# Shaping a nanobody against an archaeal Hsp20

The starting design is a 125-residue nanobody that lies across the β-strands of its target, an Hsp20 family protein from Candidatus Bathyarchaeota archaeon.

Target sequence: MKEPEPLIDIFQNGDNIMVVAELKGFRKENIKARVEKRRLVLSANAHGRSYHKILSLPKAVVPESMRMAYKNGVVEIILKKAIEAKAIKELAG

Starting nanobody: DVQLVESGGGLVQPGGSLRLSCAASGRTFSTLHMGWFRQAPGKEREFVVAISSDGNTWDAVSLEGRFTISRDNAKNTVYLQINSLRPEDTAVYYCASLNRKDLRSINLAYVYDYWGQGTLVTVSS

Co-folded model of the target and the binder:
Amino acid sequence: MKEPEPLIDIFQNGDNIMVVAELKGFRKENIKARVEKRRLVLSANAHGRSYHKILSLPKAVVPESMRMAYKNGVVEIILKKAIEAKAIKELAG
Amino acid sequence: DVQLVESGGGLVQPGGSLRLSCAASGRTFSTLHMGWFRQAPGKEREFVVAISSDGNTWDAVSLEGRFTISRDNAKNTVYLQINSLRPEDTAVYYCASLNRKDLRSINLAYVYDYWGQGTLVTVSS
Repeated sequence: MKEPEPLIDIFQNGDNIMVVAELKGFRKENIKARVEKRRLVLSANAHGRSYHKILSLPKAVVPESMRMAYKNGVVEIILKKAIEAKAIKELAG
Repeated sequence: DVQLVESGGGLVQPGGSLRLSCAASGRTFSTLHMGWFRQAPGKEREFVVAISSDGNTWDAVSLEGRFTISRDNAKNTVYLQINSLRPEDTAVYYCASLNRKDLRSINLAYVYDYWGQGTLVTVSS
């Protein structure tokens, strides 16, 4: 039997992309997330249950910046947007 | 405590624009983070946009940048500018306030402390 589609919110600010998903019935160690450029792969596996989703992100992200939390059945993932190749001003005021 | 009152809702045509206001009173507005949520008939309340006390903004990616939040600390007011209105934007729009340092969950309605009564936006189909 397939699980209902969980509610997933993707939102952003200037520096970050945030993904929030309702994944009730799992523990944090059962939840895995990985990222490639502009795709986030979110999966969860526990006794008798599995979940797998691939999400398109609006910007490329820095994979090692990922932070994940799980509270009250909600997964929260924060990813830093990748810096475009631009001149960076390295001047101490 | 904080009291929030939304205004500016109404009936609009598709493709139109609308600006909602949320007046705050009670607590020092300049320390509050503010958010807009909406709830369409038969649907869950969903996050639209938020603004921190220092002016950083968050927006839902699915709304394609059509919703812009701003604040005027002198008037204790936050605004929601809605452009390119579509029939699916029909909803009750709620203003909410949050006073905490950790903004990782700014999209989650349950972290907000105070809520307005909402203002109805209807987009003709």

Numbering is sequential along each chain, with no antibody scheme applied. Binder D59 and V61 make backbone-to-backbone hydrogen bonds with target Q12 and I10, while binder F47, W58 and N107 gather around target F11. The nanobody's third binding loop, CDR3, reaches target E76 and I78.

All structures and binding effects here are computed, and confirming them would take experiments. Each mutant is built on and compared with the template, the best nanobody so far.

## CDR2, CDR3 and the strands beneath them

Q: Binder R104 rests against target I78. What does R104G do?

A: It is predicted to destabilize the complex, and the mutant cannot be placed reliably. Glycine removes the side chain and adds flexibility, either of which could be costly.

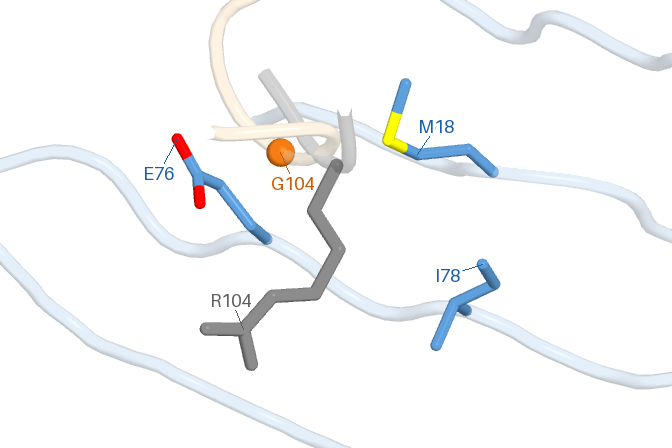
R104G near target M18, E76 and I78, with the old side chain gray, the new one orange and target residues blue. The close-ups each come from a single predicted structure, whose polar contacts are dashed; only those that persist from model to model count as bonds in the text.

Q: What about T57Y, D59H, R104K and S105Y together? Binder T57 grazes target Q12 through G14, while binder D59, R104 and S105 meet target Q12, I78 and E76, respectively.

A: The predicted effect is negative. No trustworthy pose emerges, and no single mutation can be blamed.

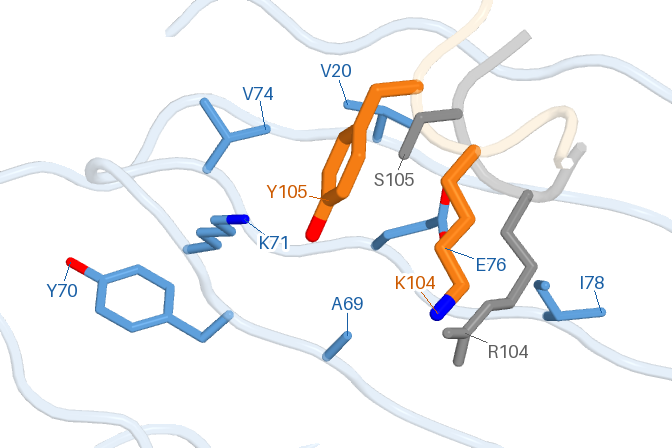
S105Y and R104K near target V74, E76 and I78.

Q: Binder N56 has no lasting contact, and R104 leans on target I78. How do N56D and R104F fare?

A: The mutant is predicted to bind far more tightly and becomes the template. Binder F104 lies against target A69, K71, V74 and E76. Binder L108 gains target V74, and S105 makes a backbone hydrogen bond to target E76. The ring plausibly suits this patch of small nonpolar groups and the carbon stems of charged residues. D56 still lacks a steady partner, though its contribution cannot be separated out.

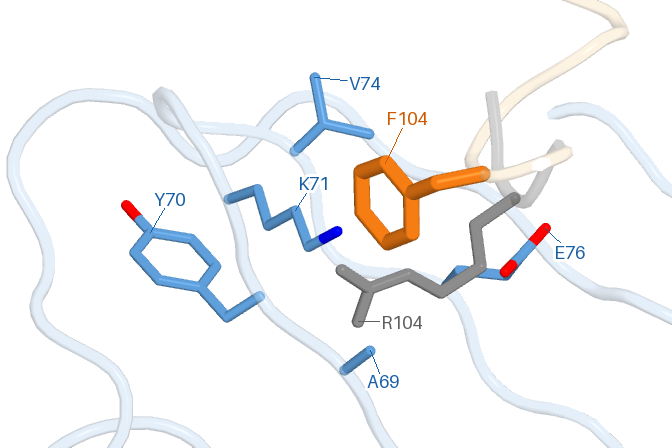
R104F among target A69, K71, V74 and E76, with the old binder laid onto the new pose.

Q: Binder L103 skims target E76, the hydrogen-bond partner of binder S105. What follows from L103F and S105I?

A: The modelled interface deteriorates sharply, leaving no dependable pose. Branched isoleucine may crowd the backbone bond, though F103 could also be responsible.

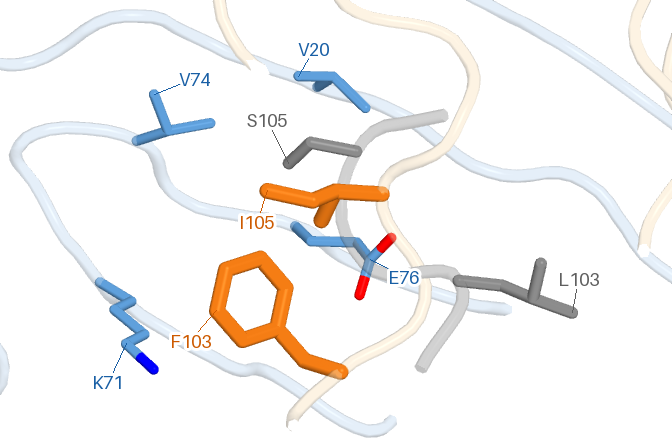
S105I and L103F near target V20, V74 and E76.

Q: How about D59E, D102G, L103M and F104Y? Binder D59 bonds to target Q12, binder D102 and L103 brush target K71 and E76, and F104 covers its patch.

A: The predicted effect is strongly negative. Binder E59 keeps its bonds, and binder D56 and W58 gain target N13 and N16. However, Y104 trades target A69, K71 and V74 for M18 and I78. Its hydroxyl may fit the patch poorly, or the neighboring mutations may reshape the loop.

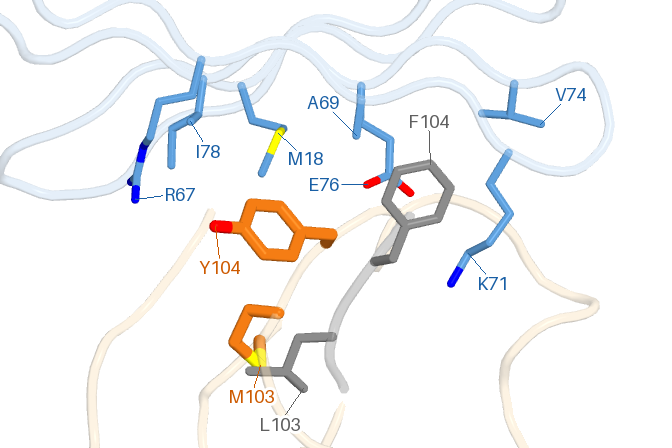
F104Y and L103M near target M18, A69, E76 and I78.

Q: Binder D102 lightly meets target K71, and binder Y110 grazes target E22 and V74. What do D102T and Y110E do?

A: They are predicted to destabilize the complex greatly. Binder T102 has no steady contact, and E110 sits near target E22, suggesting repulsion between negative charges. Binder D59 loses some contact with target Q12, although D56 gains a bond to target N13.

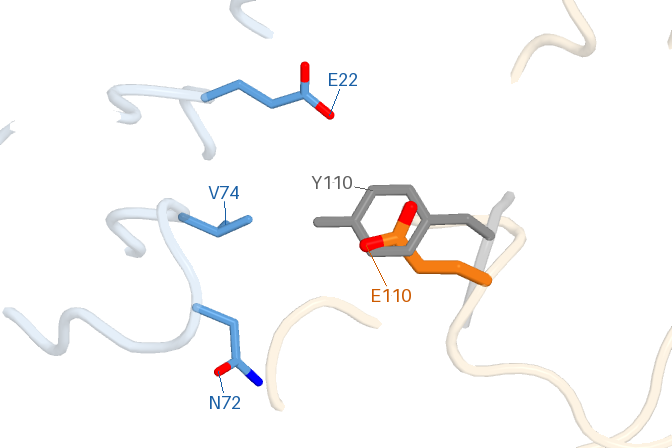
Y110E near target E22, N72 and V74.

Q: With binder F104 on its patch and Y110 skimming target E22 and V74, what happens with F104T and Y110I?

A: Much weaker binding is predicted, and the pose is uncertain. Threonine probably cannot cover what the ring covers, but I110 may share the blame.

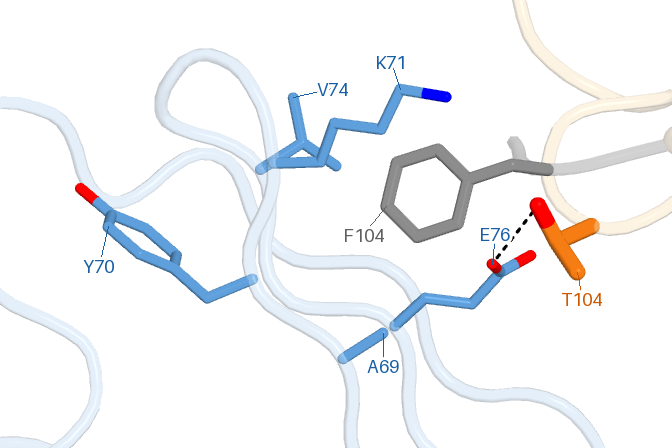
F104T among target A69, K71, V74 and E76.

Q: What if L103Y and S105R replace the binder residues that graze and hydrogen-bond target E76?

A: The modelled interface deteriorates severely, with no reliable placement. Arginine could complement glutamate in principle, but there may be too little room at position 105.

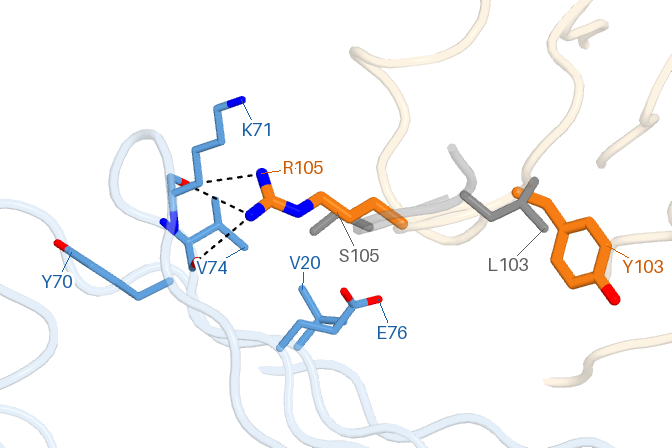
S105R and L103Y near target V20, V74 and E76.

Q: Binder L103 makes only glancing contact with target E76. What does L103E do alone?

A: This mutant is predicted to bind far more weakly. Binder E103 finds no partner, F104 loses target V74, and D59 loses some contact with target Q12, despite gains at target N13 and F11. Leucine may help shape the loop, or the added charge may be unwelcome near target E76.

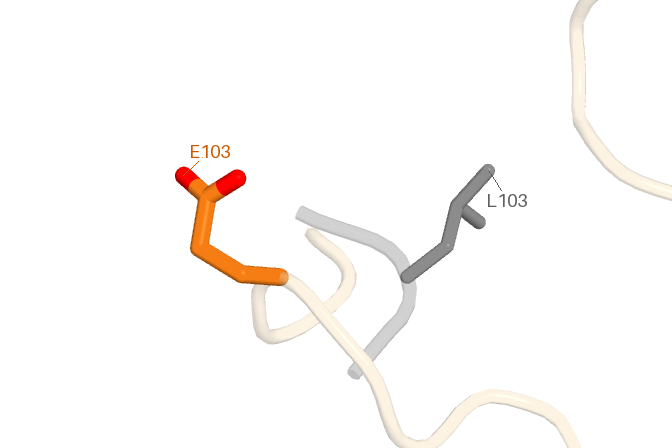
L103E, with the old binder laid onto the new pose and no target residue close enough to draw.

Q: How do L103N and F104I fare, altering the light contact with target E76 and the ring beside target A69, K71 and V74?

A: The predicted effect is heavily negative, and no clear pose results. Isoleucine is nonpolar too, so ring shape may matter, although losing L103 could be enough.

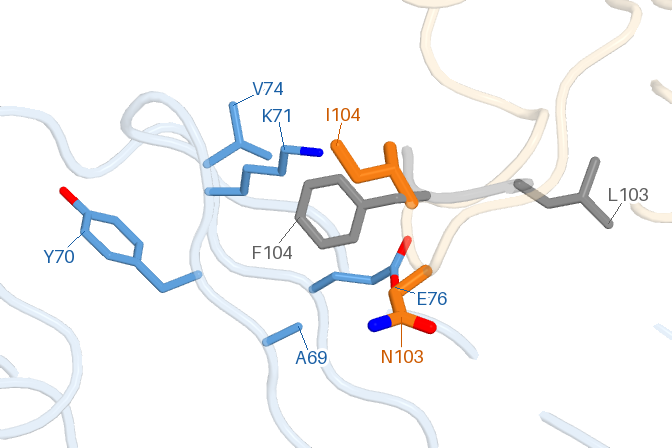
F104I and L103N near target A69, K71, V74 and E76.

## Around target D9, F11 and E22

Q: Binder N107 hydrogen-bonds to target D9 and touches target F11 and V20. What does N107S change?

A: It is predicted to stabilize the complex and is carried into the template. Serine keeps the bond and nestles against target D9 and F11. Binder I106 now reaches target F11, and L108 reaches target L7. The shorter side chain probably lets the loop settle closer.

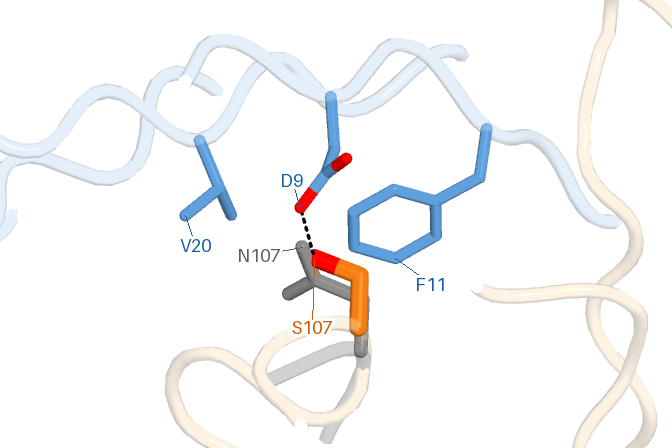
N107S beside target D9, F11 and V20.

Q: Binder S105 now touches target V20 besides bonding to target E76, and Y110 hydrogen-bonds to target E22. What about S105G with Y110K?

A: Predicted binding is essentially unchanged, so the template stays. Glycine preserves the backbone bond, and lysine forms a salt bridge with target E22. That may simply offset the lost contacts.

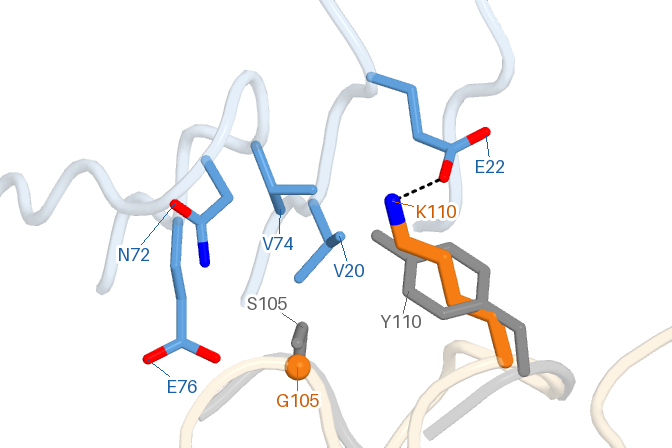
S105G and Y110K near target V20, E22 and E76.

Q: Binder I106 rests on target F11, and Y110 bonds to target E22. What if I106L accompanies Y110K?

A: The modelled interface deteriorates markedly. Binder L106 only grazes target F11, while K110 skims target N72 and V74 without a salt bridge. Contacts grow at target N13 and N16 but diminish at target L7, Q12 and Y70, suggesting a shifted fit.

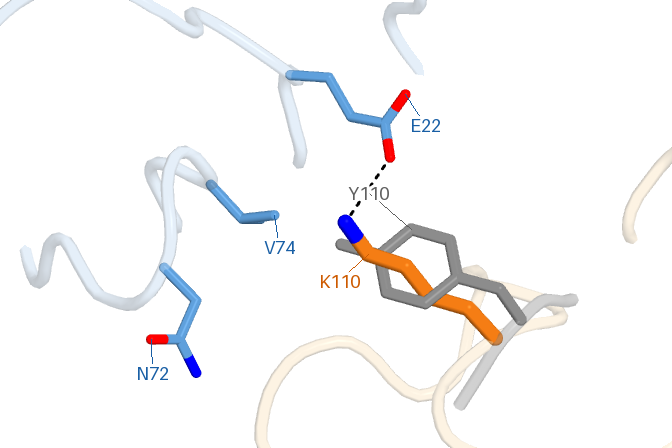
Y110K near target E22, N72 and V74.

Q: And Y110K alone, replacing the tyrosine that bonds to target E22?

A: It is predicted to bind much more weakly. Binder K110 has no steady contact, and F104 loses target A69, Y70 and K71. Apparently a complementary charge is not enough unless the surrounding loop positions it.

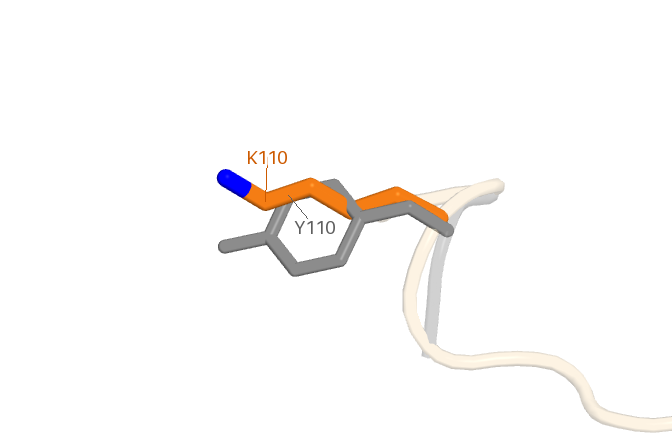
Y110K, with the old binder laid onto the new pose and no target residue within drawing range.

## Across both loops

Q: What comes of W58R, S105V, S107R and L108A? Binder W58 covers target F11 through N13 and M18. Binder S105 meets target V20 and E76, S107 meets target D9 and F11, and L108 touches target L7, V20 and V74.

A: The set is predicted to destabilize the complex severely, and its pose is unresolved. Lost nonpolar surface at 58 and 108 and crowding at 105 and 107 are both plausible causes.

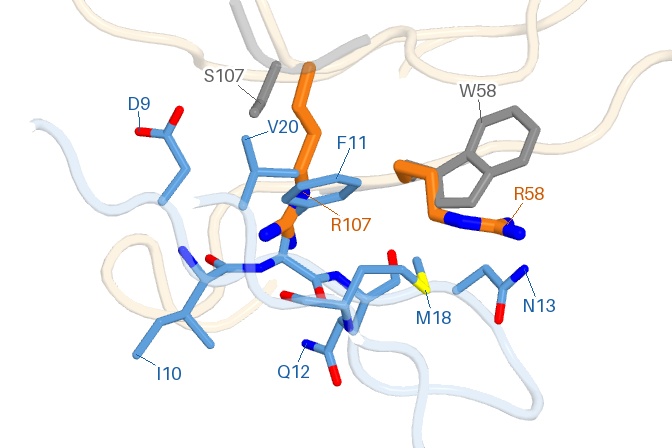
W58R and S107R near target D9, F11 and M18, with the mutant laid onto the earlier design's pose.

Q: Binder F104 occupies its patch, while binder S105, I106 and Y110 contact target E76, F11 and E22, respectively. How do F104R, S105D, I106Y and Y110R fare?

A: The predicted effect is very negative, with no convincing placement. Losing the ring and putting an acid beside target E76 may both hurt.

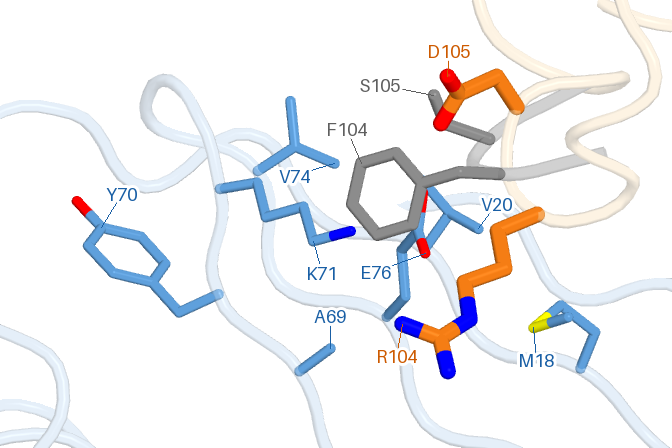
F104R and S105D near target V20, K71 and E76.

Q: Binder W58 lies by target F11 and M18, and F104 by target A69 and V74. What do W58E and F104N do?

A: Far weaker binding is predicted, and the nanobody has no well-defined position. Smaller polar side chains probably cannot replace these broad aromatic surfaces.

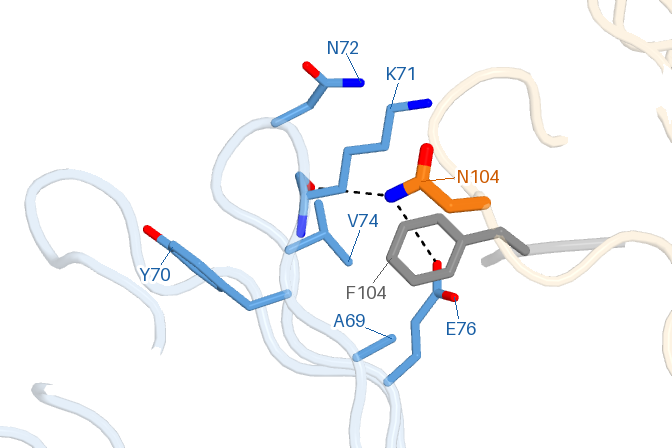
F104N among target A69, K71, V74 and E76.

Q: What about S52L, S105G, I106L and Y110K? Binder S52 has no steady contact, S105 meets target V20 and E76, I106 touches target F11, and Y110 bonds to target E22.

A: The modelled interface improves, making this the template. Binder G105 keeps the backbone bond, L106 rests on target F11, and K110 forms a salt bridge with target E22. Binder D56 and W58 gain target N13 and N16, while one hydrogen bond to target Q12 and the contact with target L7 disappear.

Among the K110 mutants, the bridge appears only alongside G105, so glycine may help the loop position the lysine. That pair alone is neutral, which points to S52L, I106L or both for the gain. L52 has no steady target contact, so contacts do not explain its role.

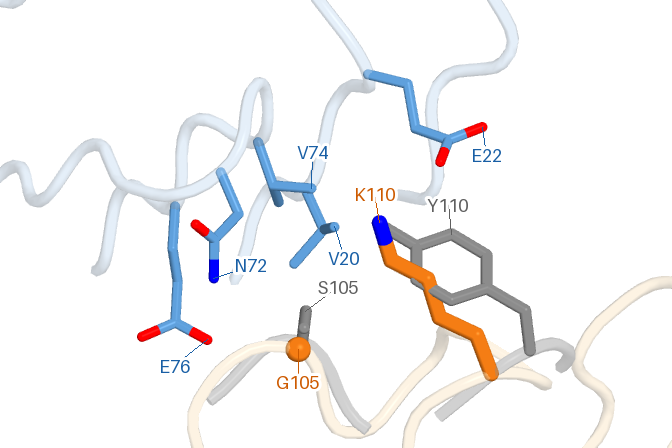
S105G and Y110K beside target V20, E22, V74 and E76.

Q: Binder D59 pairs its backbone with that of target Q12. What does D59N do?

A: The predicted effect is neutral, and the template keeps D59. The bond persists, as expected for an interaction that uses no side-chain atoms.

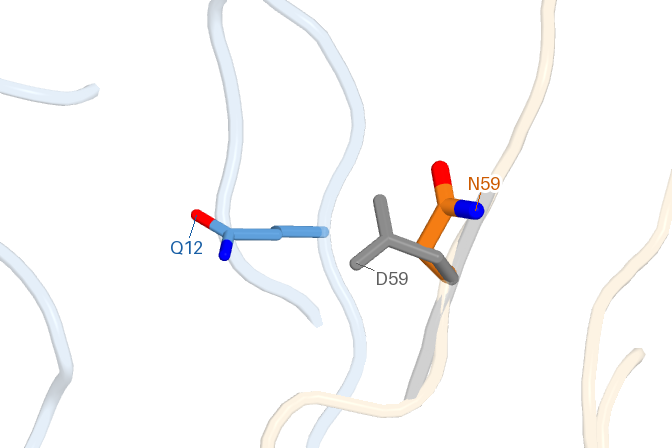
D59N beside target Q12.

## The whole interface

The best design carries S52L, N56D, R104F, S105G, I106L, N107S and Y110K. It is predicted to bind far more tightly than the start, and its interface is modelled with confidence.

Final nanobody: DVQLVESGGGLVQPGGSLRLSCAASGRTFSTLHMGWFRQAPGKEREFVVAILSDGDTWDAVSLEGRFTISRDNAKNTVYLQINSLRPEDTAVYYCASLNRKDLFGLSLAKVYDYWGQGTLVTVSS

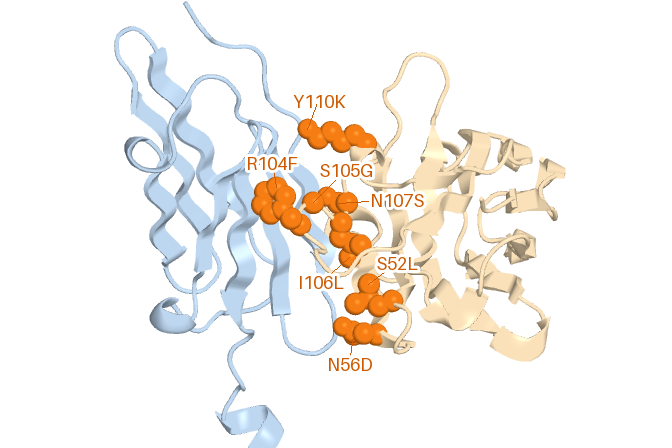
The final complex, with the target pale blue, the binder pale orange and side chains that differ from the start as orange spheres.

The predictions favor a binder that pairs its backbone with target I10 and Q12 through positions 61 and 59, and surrounds target F11 with nonpolar side chains, here F47, W58, V61 and L106. In CDR3, they favor phenylalanine at 104 for the patch around target A69 and V74, and a small hydrogen-bonding serine at 107 for target D9. Position 105 does best as glycine or serine, keeping the backbone bond to target E76, while binder L108 covers target V20 and V74.

Polar partners complete the modelled interface: binder D56 with target N13, binder D102 with target K71, and binder K110 with target E22. That lysine holds up only alongside G105; otherwise, tyrosine fares better.

The predictions argue against acids at 103 or 110, bulk at 105, and giving up the rings at 58 and 104, though most of that evidence comes from combined mutations. They also favor keeping L103, which appears to matter despite making almost no contact.